Target: thiamine pyrophosphate enzyme TPP-binding domain-containing protein from Acidobacteriota.

Target sequence (possibly a single domain): MTRAESIALALSLLGEGDIVVAADGAISREAYRALDRARTFYMLGSMGQVASIALGLAMTRPERIVALDGDGNLLMGFGGLAMVGGLKPANLYHLVLDNGCYATTGGQPALSRMVDLAAAATGAGYKWARRCLSGGDARAAIESWLAARGPALLDLEVTGEDPEPAPRVPMTPEEMATRARAALAVR

Starting minibinder sequence: DEELKELVIDLALAFIAGMSFDKIEKLFEKGISYAIKNIKTKEDEPILPVLYHLKGEYEVEKAQ

Predicted structure:
């Protein structure tokens, strides 16, 4: 399953009340193209860490908070894993779309394949953490992840690339902030 | 405490939107000062570590 297909599938399984935080770049663009929702917040202007932003929301909101993250982004902000695991927000669901940097170039080793992200999340204190290999059943893995007690991390290996890259999210950072504030005002 | 929750939400939205460094720094200054003075319950205690963690990530980003 590609990254875009995996994002589309995960979004299709969420309720209207669920809050999504999508990492900047391709993940935000693919989430927008697949299913734009009032409660999906795209990190358009930030180099901040998706897990840390999702943690802030999970600590302050009762809704399910879904973080759409990349393996590269998570490795750059690895301290966020420790914060989530230590504070144990039951409503935080962390999806790592693991493309392995080298998975698209013919099987060269990638850092995410040298570091077991699910094992690291378990060691940090996540209640549930699993890795789904690219040959595995991605739908079953996503369903099991959403059914688990949080904080829950799924390291989902994605393969291939979309033949047509997703266009830029057609929103300014100010528009995203306004929409996000309005979405959080509705109970 | 609703004001503490609102401060964390304000910071999360500021990060999402990529607000100016000046605005983010004002939110941290106000938020941490308020949290130090006003955390009273076990339920609210984790908010201060979350604020310091977010501030640490902000400072790394700013230095780049």
């Amino acid at each position: 399953m590609t990254r875009a297909e995996s994002i589309a599938l995960a979004l299709s399984l969420l309720g209207e009340g669920d809050i999504v935080v999508a990492a900047d770049g391709a993940i935000s663009r693919e989430a927008y193209r697949a299913l734009d929702r009032a409660r999906t917040f795209y990190m358009l202007g930030s180099m901040g860490q998706v897990a840390s932003i999702a943690l802030g929301l999970a600590m302050t909101r009762p809704e399910r908070i879904v973080a759409l993250d990349g393996d590269g982004n998570l490795l750059m902000g690895f301290g966020g894993l420790a914060m989530v695991g230590g504070l144990k927000p039951a409503n935080l669901y962390h999806l790592v779309l693991d493309n392995g940097c080298y998975a698209t170039t013919g099987g060269q080793p990638a850092l995410s394949r040298m570091v077991d992200l699910a094992a690291a999340a378990t060691g940090a204190g996540y209640k549930w953490a699993r890795r789904c290999l690219s040959g595995g059943d991605a739908r079953a893995a996503i369903e099991s992840w959403l059914a688990a007690r949080g904080p829950a991390l799924l390291d989902l290996e994605v393969t291939g690339e979309d033949p047509e890259p997703a266009p830029r999210v057609p929103m300014t950072p100010e528009e995203m902030a306004t929409r996000a504030r309005a979405a959080l005002a509705v109970r | 405490d609703e004001e503490l929750k609102e401060l964390v939400i304000d910071l999360a939205l500021a990060f999402i939107a990529g607000m100016s460094f000046d605005k983010i720094e004002k939110l941290f200054e106000k938020g941490i000062s308020y949290a130090i003075k006003n955390i009273k319950t076990k339920e609210d205690e984790p908010i201060l570590p979350v604020l310091y963690h977010l501030k640490g990530e902000y400072e790394v980003e700013k230095a780049q």

All structures and binding effects described here are computed, and none has been tested by experiment.

## Step 1: A17->I

The predicted consequence of A17->I is greatly weakened binding. In the starting sequence, A17 of binder helix 1 rests against target A177; with isoleucine, the binder cannot be placed reliably. The site probably lacks room for a branched side chain. The starting design remains the parent sequence.

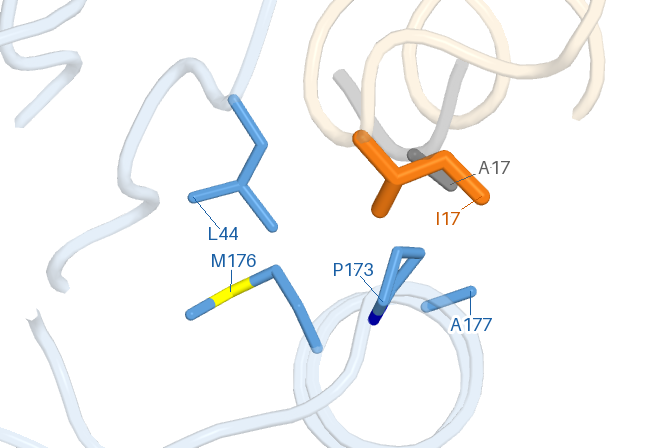
A17->I, with the old side chain in gray, the new one in orange and target L44, P173, M176 and A177 in blue. Here and below, any dashes link polar atoms that lie close in one sampled model; a bond that most other predictions lack is treated as absent in the text.

## Step 2: F15->Q

With F15->Q, the modeled affinity for the target rises. Like phenylalanine, glutamine at this helix 1 position lies against target I53, but it adds a hydrogen bond to target Q49. Binder L13 and I16 also gain nonpolar contacts, while binder P46 and E61 lose some packing. A flexible amide plausibly suits this boundary between a hydrophobic surface and a polar loop. The edit is carried forward.

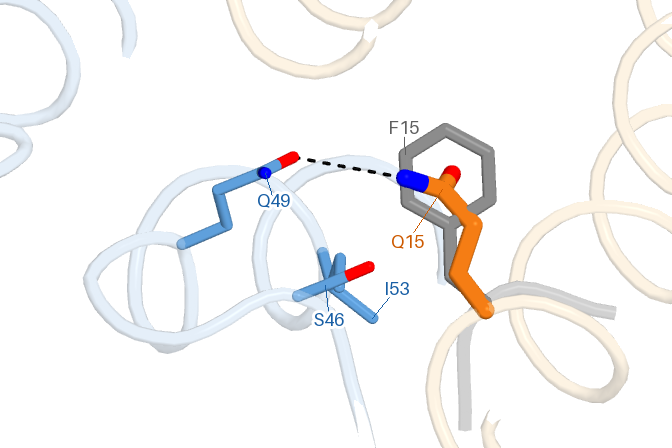
F15->Q beside target S46, Q49 and I53.

## Step 3: Q15->Y

The Q15->Y variant is predicted to engage the target far less strongly than the parent sequence does. Glutamine contacts target Q49 and I53, whereas tyrosine yields no dependable complex. A rigid ring extended by a hydroxyl may be hard to fit beside the target loop. Binder Q15 stays.

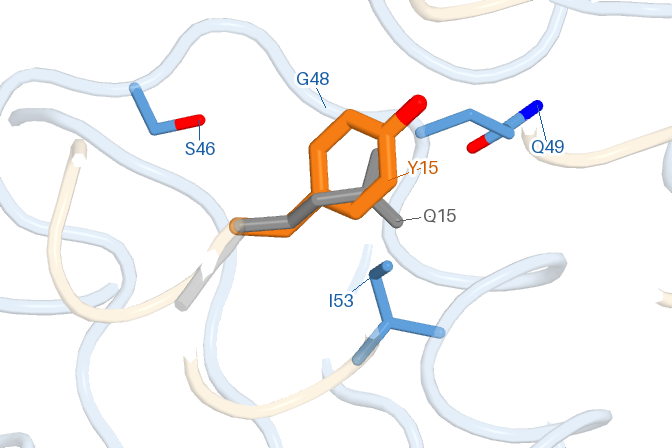
Q15->Y with target S46, G48, Q49 and I53.

## Step 4: P49->K

For P49->K, the predicted outcome is a large gain of affinity. Proline only grazes target M83, and lysine only grazes target M83 and L87, so direct contact explains little. Proline lacks the backbone NH that helices use for hydrogen bonding, and replacing it may regularize binder helix 3. Among the shifts elsewhere, binder Q15 gains a hydrogen bond to target S46 and binder A17 meets target A177. K49 enters the parent sequence.

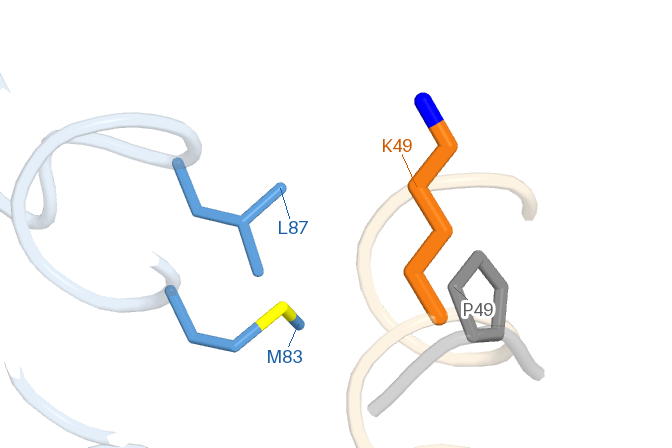
P49->K near target M83 and L87.

## Step 5: A12->L

A12->L is expected to leave the strength of the complex about unchanged. Alanine in binder helix 1 contacts target L57, and leucine reaches target I53 and G56 as well. However, binder V8 loses target G56, binder A17 loses target A177, and binder Q15 gives up its hydrogen bond to target Q49. Gains and losses may cancel, and the variant is not adopted.

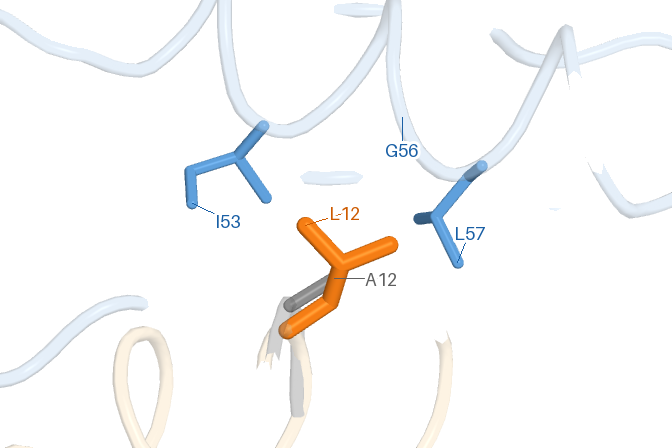
A12->L with target I53, G56 and L57.

## Step 6: I16->W/H53->L

In the I16->W/H53->L variant, predicted recognition of the target is far poorer than in the parent sequence. Binder I16 sits among target V21, F41, M43 and I53, with its backbone hydrogen-bonded to that of target L44 and G45. H53, in binder helix 3, hydrogen-bonds to target S52 and contacts target M83. The variant has no reliable binding geometry. Crowding by tryptophan, loss of the histidine hydrogen bond, or both could be responsible. Neither edit is kept.

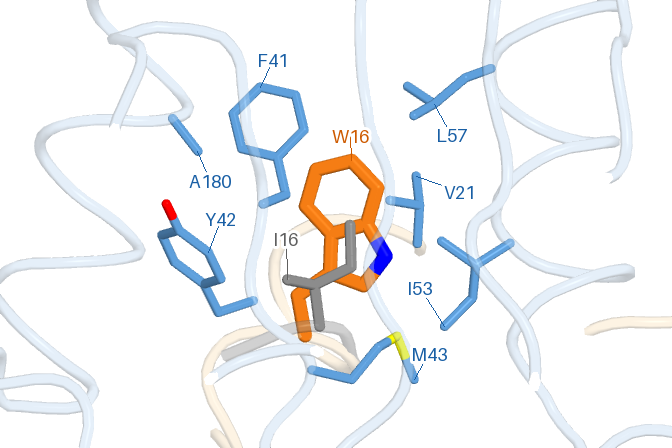
I16->W among target V21, F41, Y42, M43, I53, L57 and A180.

## Step 7: L13->F

The computed consequence of L13->F is much weaker binding. Leucine in binder helix 1 nestles against target F41, A180, R181 and L184. Phenylalanine exchanges target R181 for L57, and binder A17 parts from target A177. Since the side chain is still hydrophobic, the likely problem is shape, with the broad ring disturbing how the helix sits. Leucine is retained.

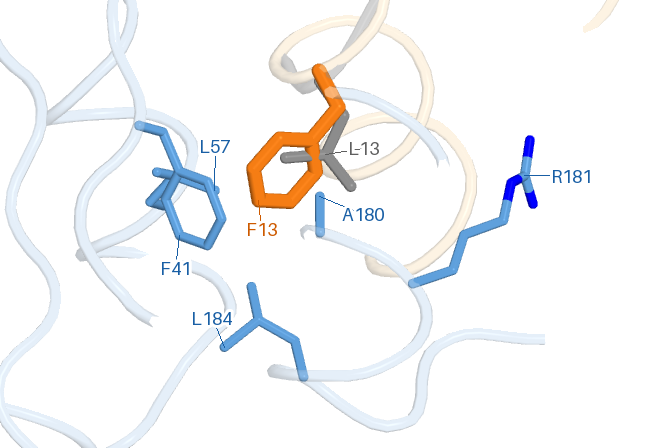
L13->F with target F41, L57, A180, R181 and L184.

## Step 8: G18->Q/E61->R

With G18->Q/E61->R, predicted affinity falls. In the binder loop, glutamine rests on target L44 and G45, which glycine hardly reaches. In helix 3, arginine keeps the glutamate's hydrogen bond to target Q49 but not that to target S46. Binder Q15 switches to a backbone hydrogen bond with target S46 and leaves target I53. The rearranged polar network may account for the loss, though neither edit is isolated. Both are dropped.

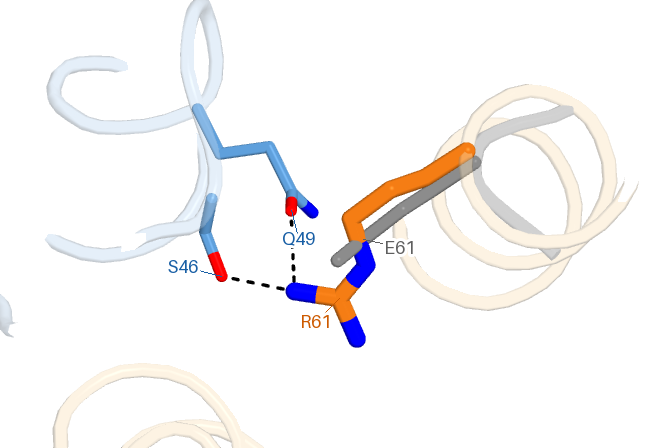
E61->R beside target S46 and Q49.

## Step 9: A12->L/P46->D

The A12->L/P46->D variant is modeled to engage the target more strongly than the parent sequence does. Binder L12 again spans target I53, G56 and L57. In helix 3, aspartate settles against target L87, where proline only brushes target M59 and L87. Because A12->L alone is neutral in step 5, the gain appears to need P46->D, by itself or together with L12. Removing a helical proline may matter more than adding a charge. Both edits are carried forward.

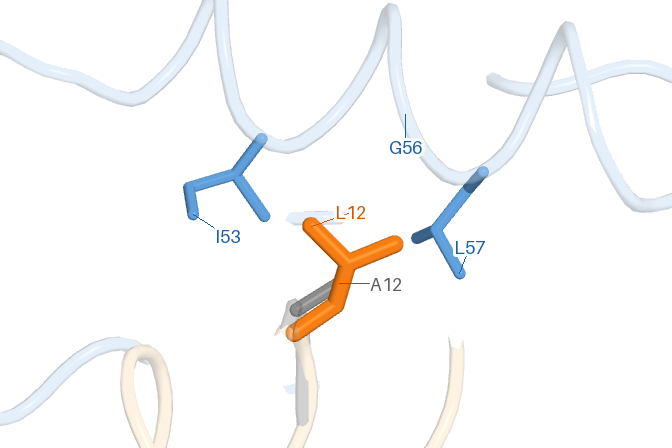
A12->L facing target I53, G56 and L57.

## Step 10: E45->I/Y58->W

For E45->I/Y58->W, the predicted outcome is essentially no change in affinity. Both positions lie in binder helix 3. Neither residue at 45 makes a persistent target contact, and tryptophan at 58 loses only the tyrosine's marginal approach to target Q49. Hydrophobic bulk presumably adds little where it does not meet the target. The parent sequence stands.

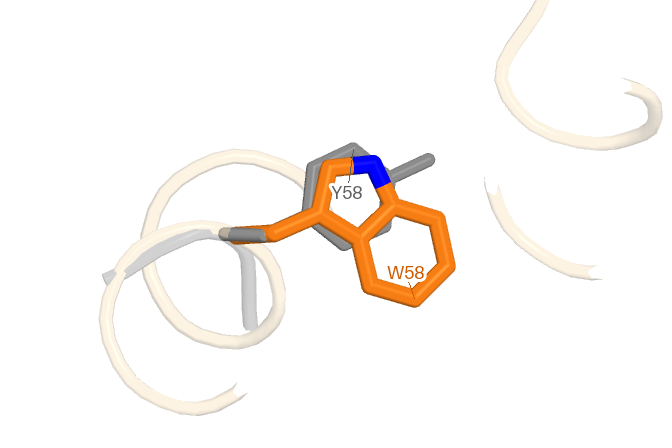
Y58->W, with no target residue near enough to be drawn.

## Step 11: Q15->F/E57->K

Q15->F/E57->K is expected to weaken the complex. Lysine in binder helix 3 lies against target Q49 and S52 but lacks the glutamate's hydrogen bond to S52. Phenylalanine keeps target I53 and bonds to target S46 only through the backbone. Binder L13 and I16 both lose target F41, and I16 picks up target M176 and A177. Lost polar contacts and a shifted helix 1 could each contribute. Neither edit is retained.

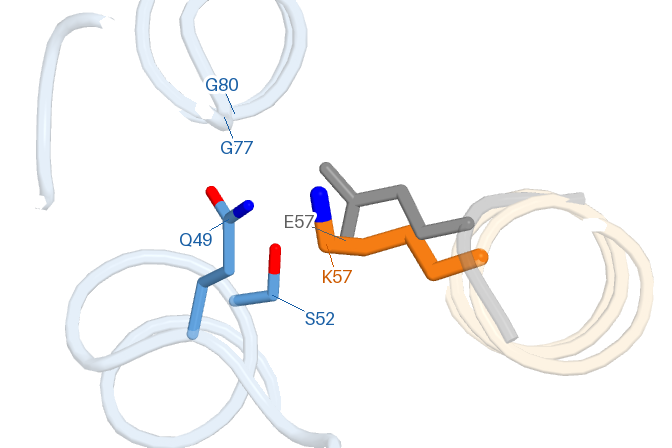
E57->K with target Q49, S52, G77 and G80.

## Step 12: D46->S

In the D46->S variant, modeled recognition of the target about equals that of the parent sequence. Aspartate contacts target L87, while serine merely skims target M59 and L87. Neither that contact nor the negative charge therefore seems essential, consistent with proline removal underlying the gain in step 9. The binder keeps D46.

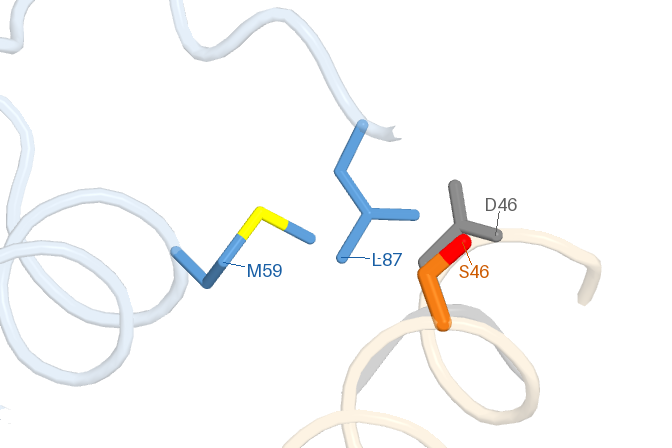
D46->S near target M59 and L87.

## Step 13: E25->D/E61->Y

The predicted consequence of E25->D/E61->Y is roughly preserved binding. Position 25, in binder helix 2, has no lasting target contact with either residue. Tyrosine at 61 keeps the hydrogen bond to the backbone of target S46, but replaces the glutamate's other bonds to target S46 and Q49 with packing against target G45 and S46. Ring contact may offset the polar losses. The edits are not adopted.

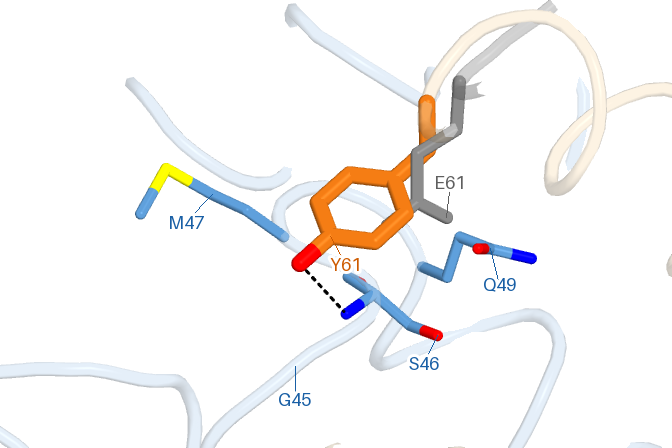
E61->Y alongside target G45, S46, M47 and Q49.

## Step 14: Q15->F/D46->L

With Q15->F/D46->L, computed affinity stays about where it was. Phenylalanine loses the hydrogen bond to target S46, but contacts target M47, G48 and I53 and forms a main-chain hydrogen bond with M47. Binder residue 46 moves from target L87 to M59, and binder F21 also reaches target M47. These contacts may compensate for losing glutamine, whose advantage seems to depend on the surrounding sequence. The parent sequence is unchanged.

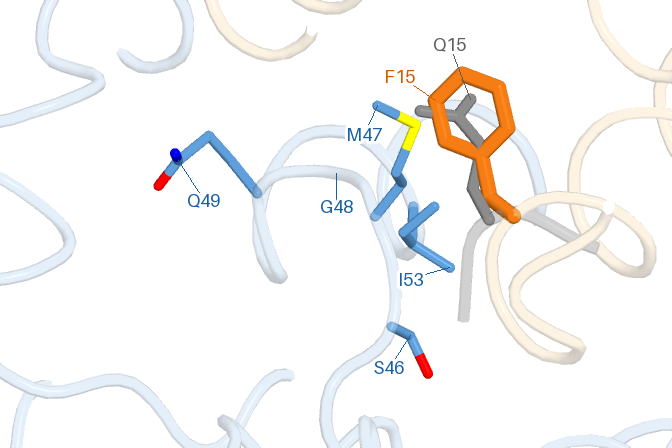
Q15->F with target S46, M47, G48, Q49 and I53.

## Step 15: E57->Q

The E57->Q variant is predicted to engage the target about as strongly as the parent sequence does. Glutamine reproduces both the contact with target Q49 and the hydrogen bond to target S52. This suggests that hydrogen bonding matters more here than negative charge. Binder E57 remains.

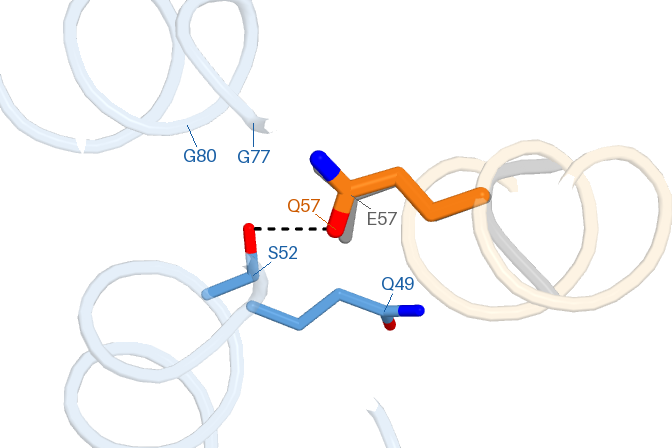
E57->Q beside target Q49, S52, G77 and G80.

## Step 16: V50->F/E61->F

For V50->F/E61->F, the modeled outcome is no appreciable change in affinity. In binder helix 3, valine contacts only target L55, whereas F50 covers target S52, L55, G56 and M59. Binder F61 rests on target S46 without the glutamate's hydrogen bonds, and binder L54 loses target S52. The edits may offset each other, or each may be neutral. Neither is kept.

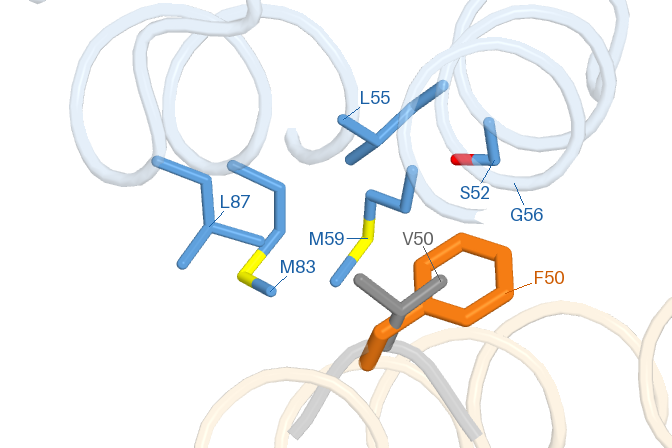
V50->F with target S52, L55, G56, M59, M83 and L87.

## Step 17: L13->D

L13->D is expected to weaken the complex severely. Of the leucine's target partners F41, A180, R181 and L184, aspartate retains only A180, and the salt bridge from binder D10 to target R181 disappears. A short, charged side chain probably underfills this hydrophobic site and is costly to remove from water. Binder L13 stays.

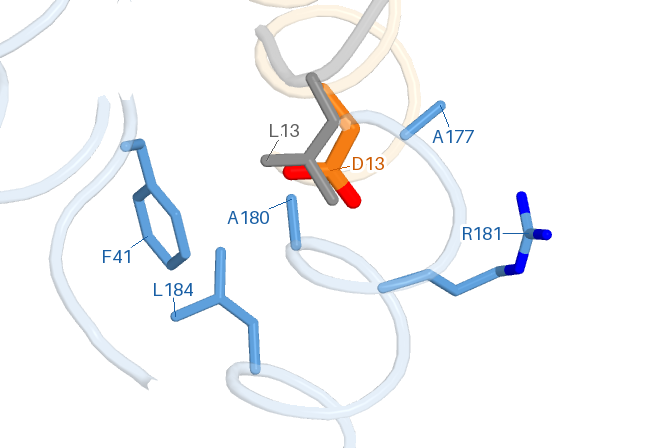
L13->D among target F41, A177, A180, R181 and L184.

## Step 18: V8->A/I16->R

In the V8->A/I16->R variant, predicted recognition is far poorer than in the parent sequence. Alanine in binder helix 1 nearly loses the valine's contact with target T60. Arginine keeps target M43 and hydrogen-bonds to target S46 and Q49, but forfeits the isoleucine's packing against target F41 and I53 and its backbone bonds to target L44 and G45. Binder Q15 also loses target S46 and I53. Vacating the hydrophobic site is a plausible cause, although V8->A may contribute. Both edits are discarded.

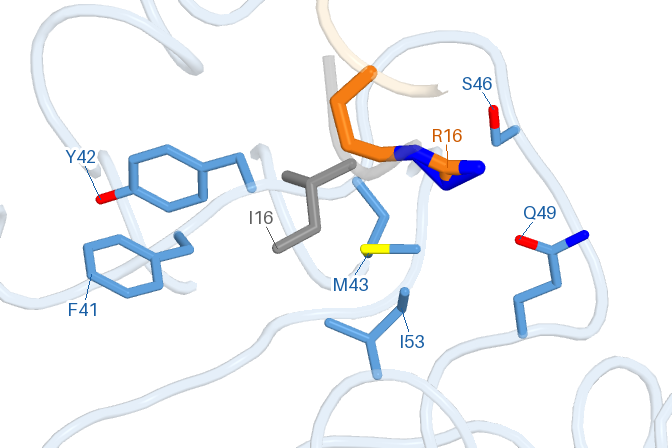
I16->R with target F41, Y42, M43, S46, Q49 and I53.

## Final design and target preferences

The best design overall is that of step 9, which carries A12->L/F15->Q/P46->D/P49->K. Its interface is modeled with confidence, and its predicted binding is far better than that of the starting sequence.

Final sequence: DEELKELVIDLLLAQIAGMSFDKIEKLFEKGISYAIKNIKTKEDEDILKVLYHLKGEYEVEKAQ

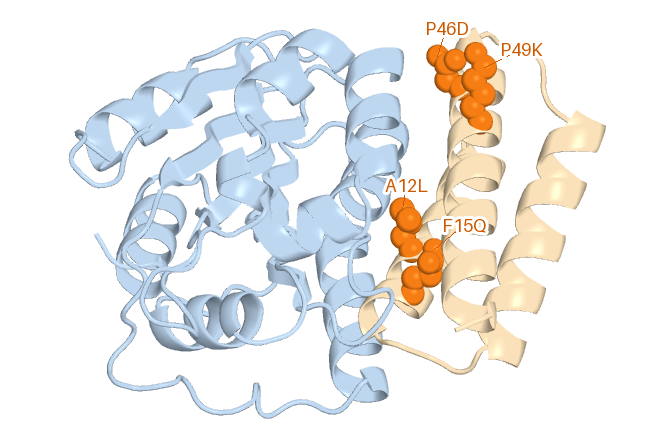
The final complex, with the target in pale blue, the binder in pale orange and side chains that differ from the start as orange spheres.

The predictions favor an aliphatic core on binder helix 1: L13 against target F41, A180, R181 and L184, and I16 against target F41, M43 and I53, with its backbone bonded to target L44 and G45. Position 17 favors alanine over isoleucine, position 12 accepts alanine or leucine, and position 15 does most consistently well with glutamine. Around this core, binder K5, V8 and I9 contact target T60, and binder D10 pairs with target R181.

On helix 3, the predictions favor replacing the prolines at 46 and 49. Binder H53 and E57 hydrogen-bond to target S52, with glutamine serving equally at 57, while binder I47, V50 and L54 supply nonpolar packing. Binder E61 bonds to target S46 and Q49, though aromatic replacements are tolerated in the pairs tried.

The changes to avoid are phenylalanine or aspartate at binder position 13, tyrosine at 15 and isoleucine at 17. On the weaker evidence of paired edits, tryptophan or arginine at 16, leucine at 53, lysine at 57 and arginine at 61 are also disfavored.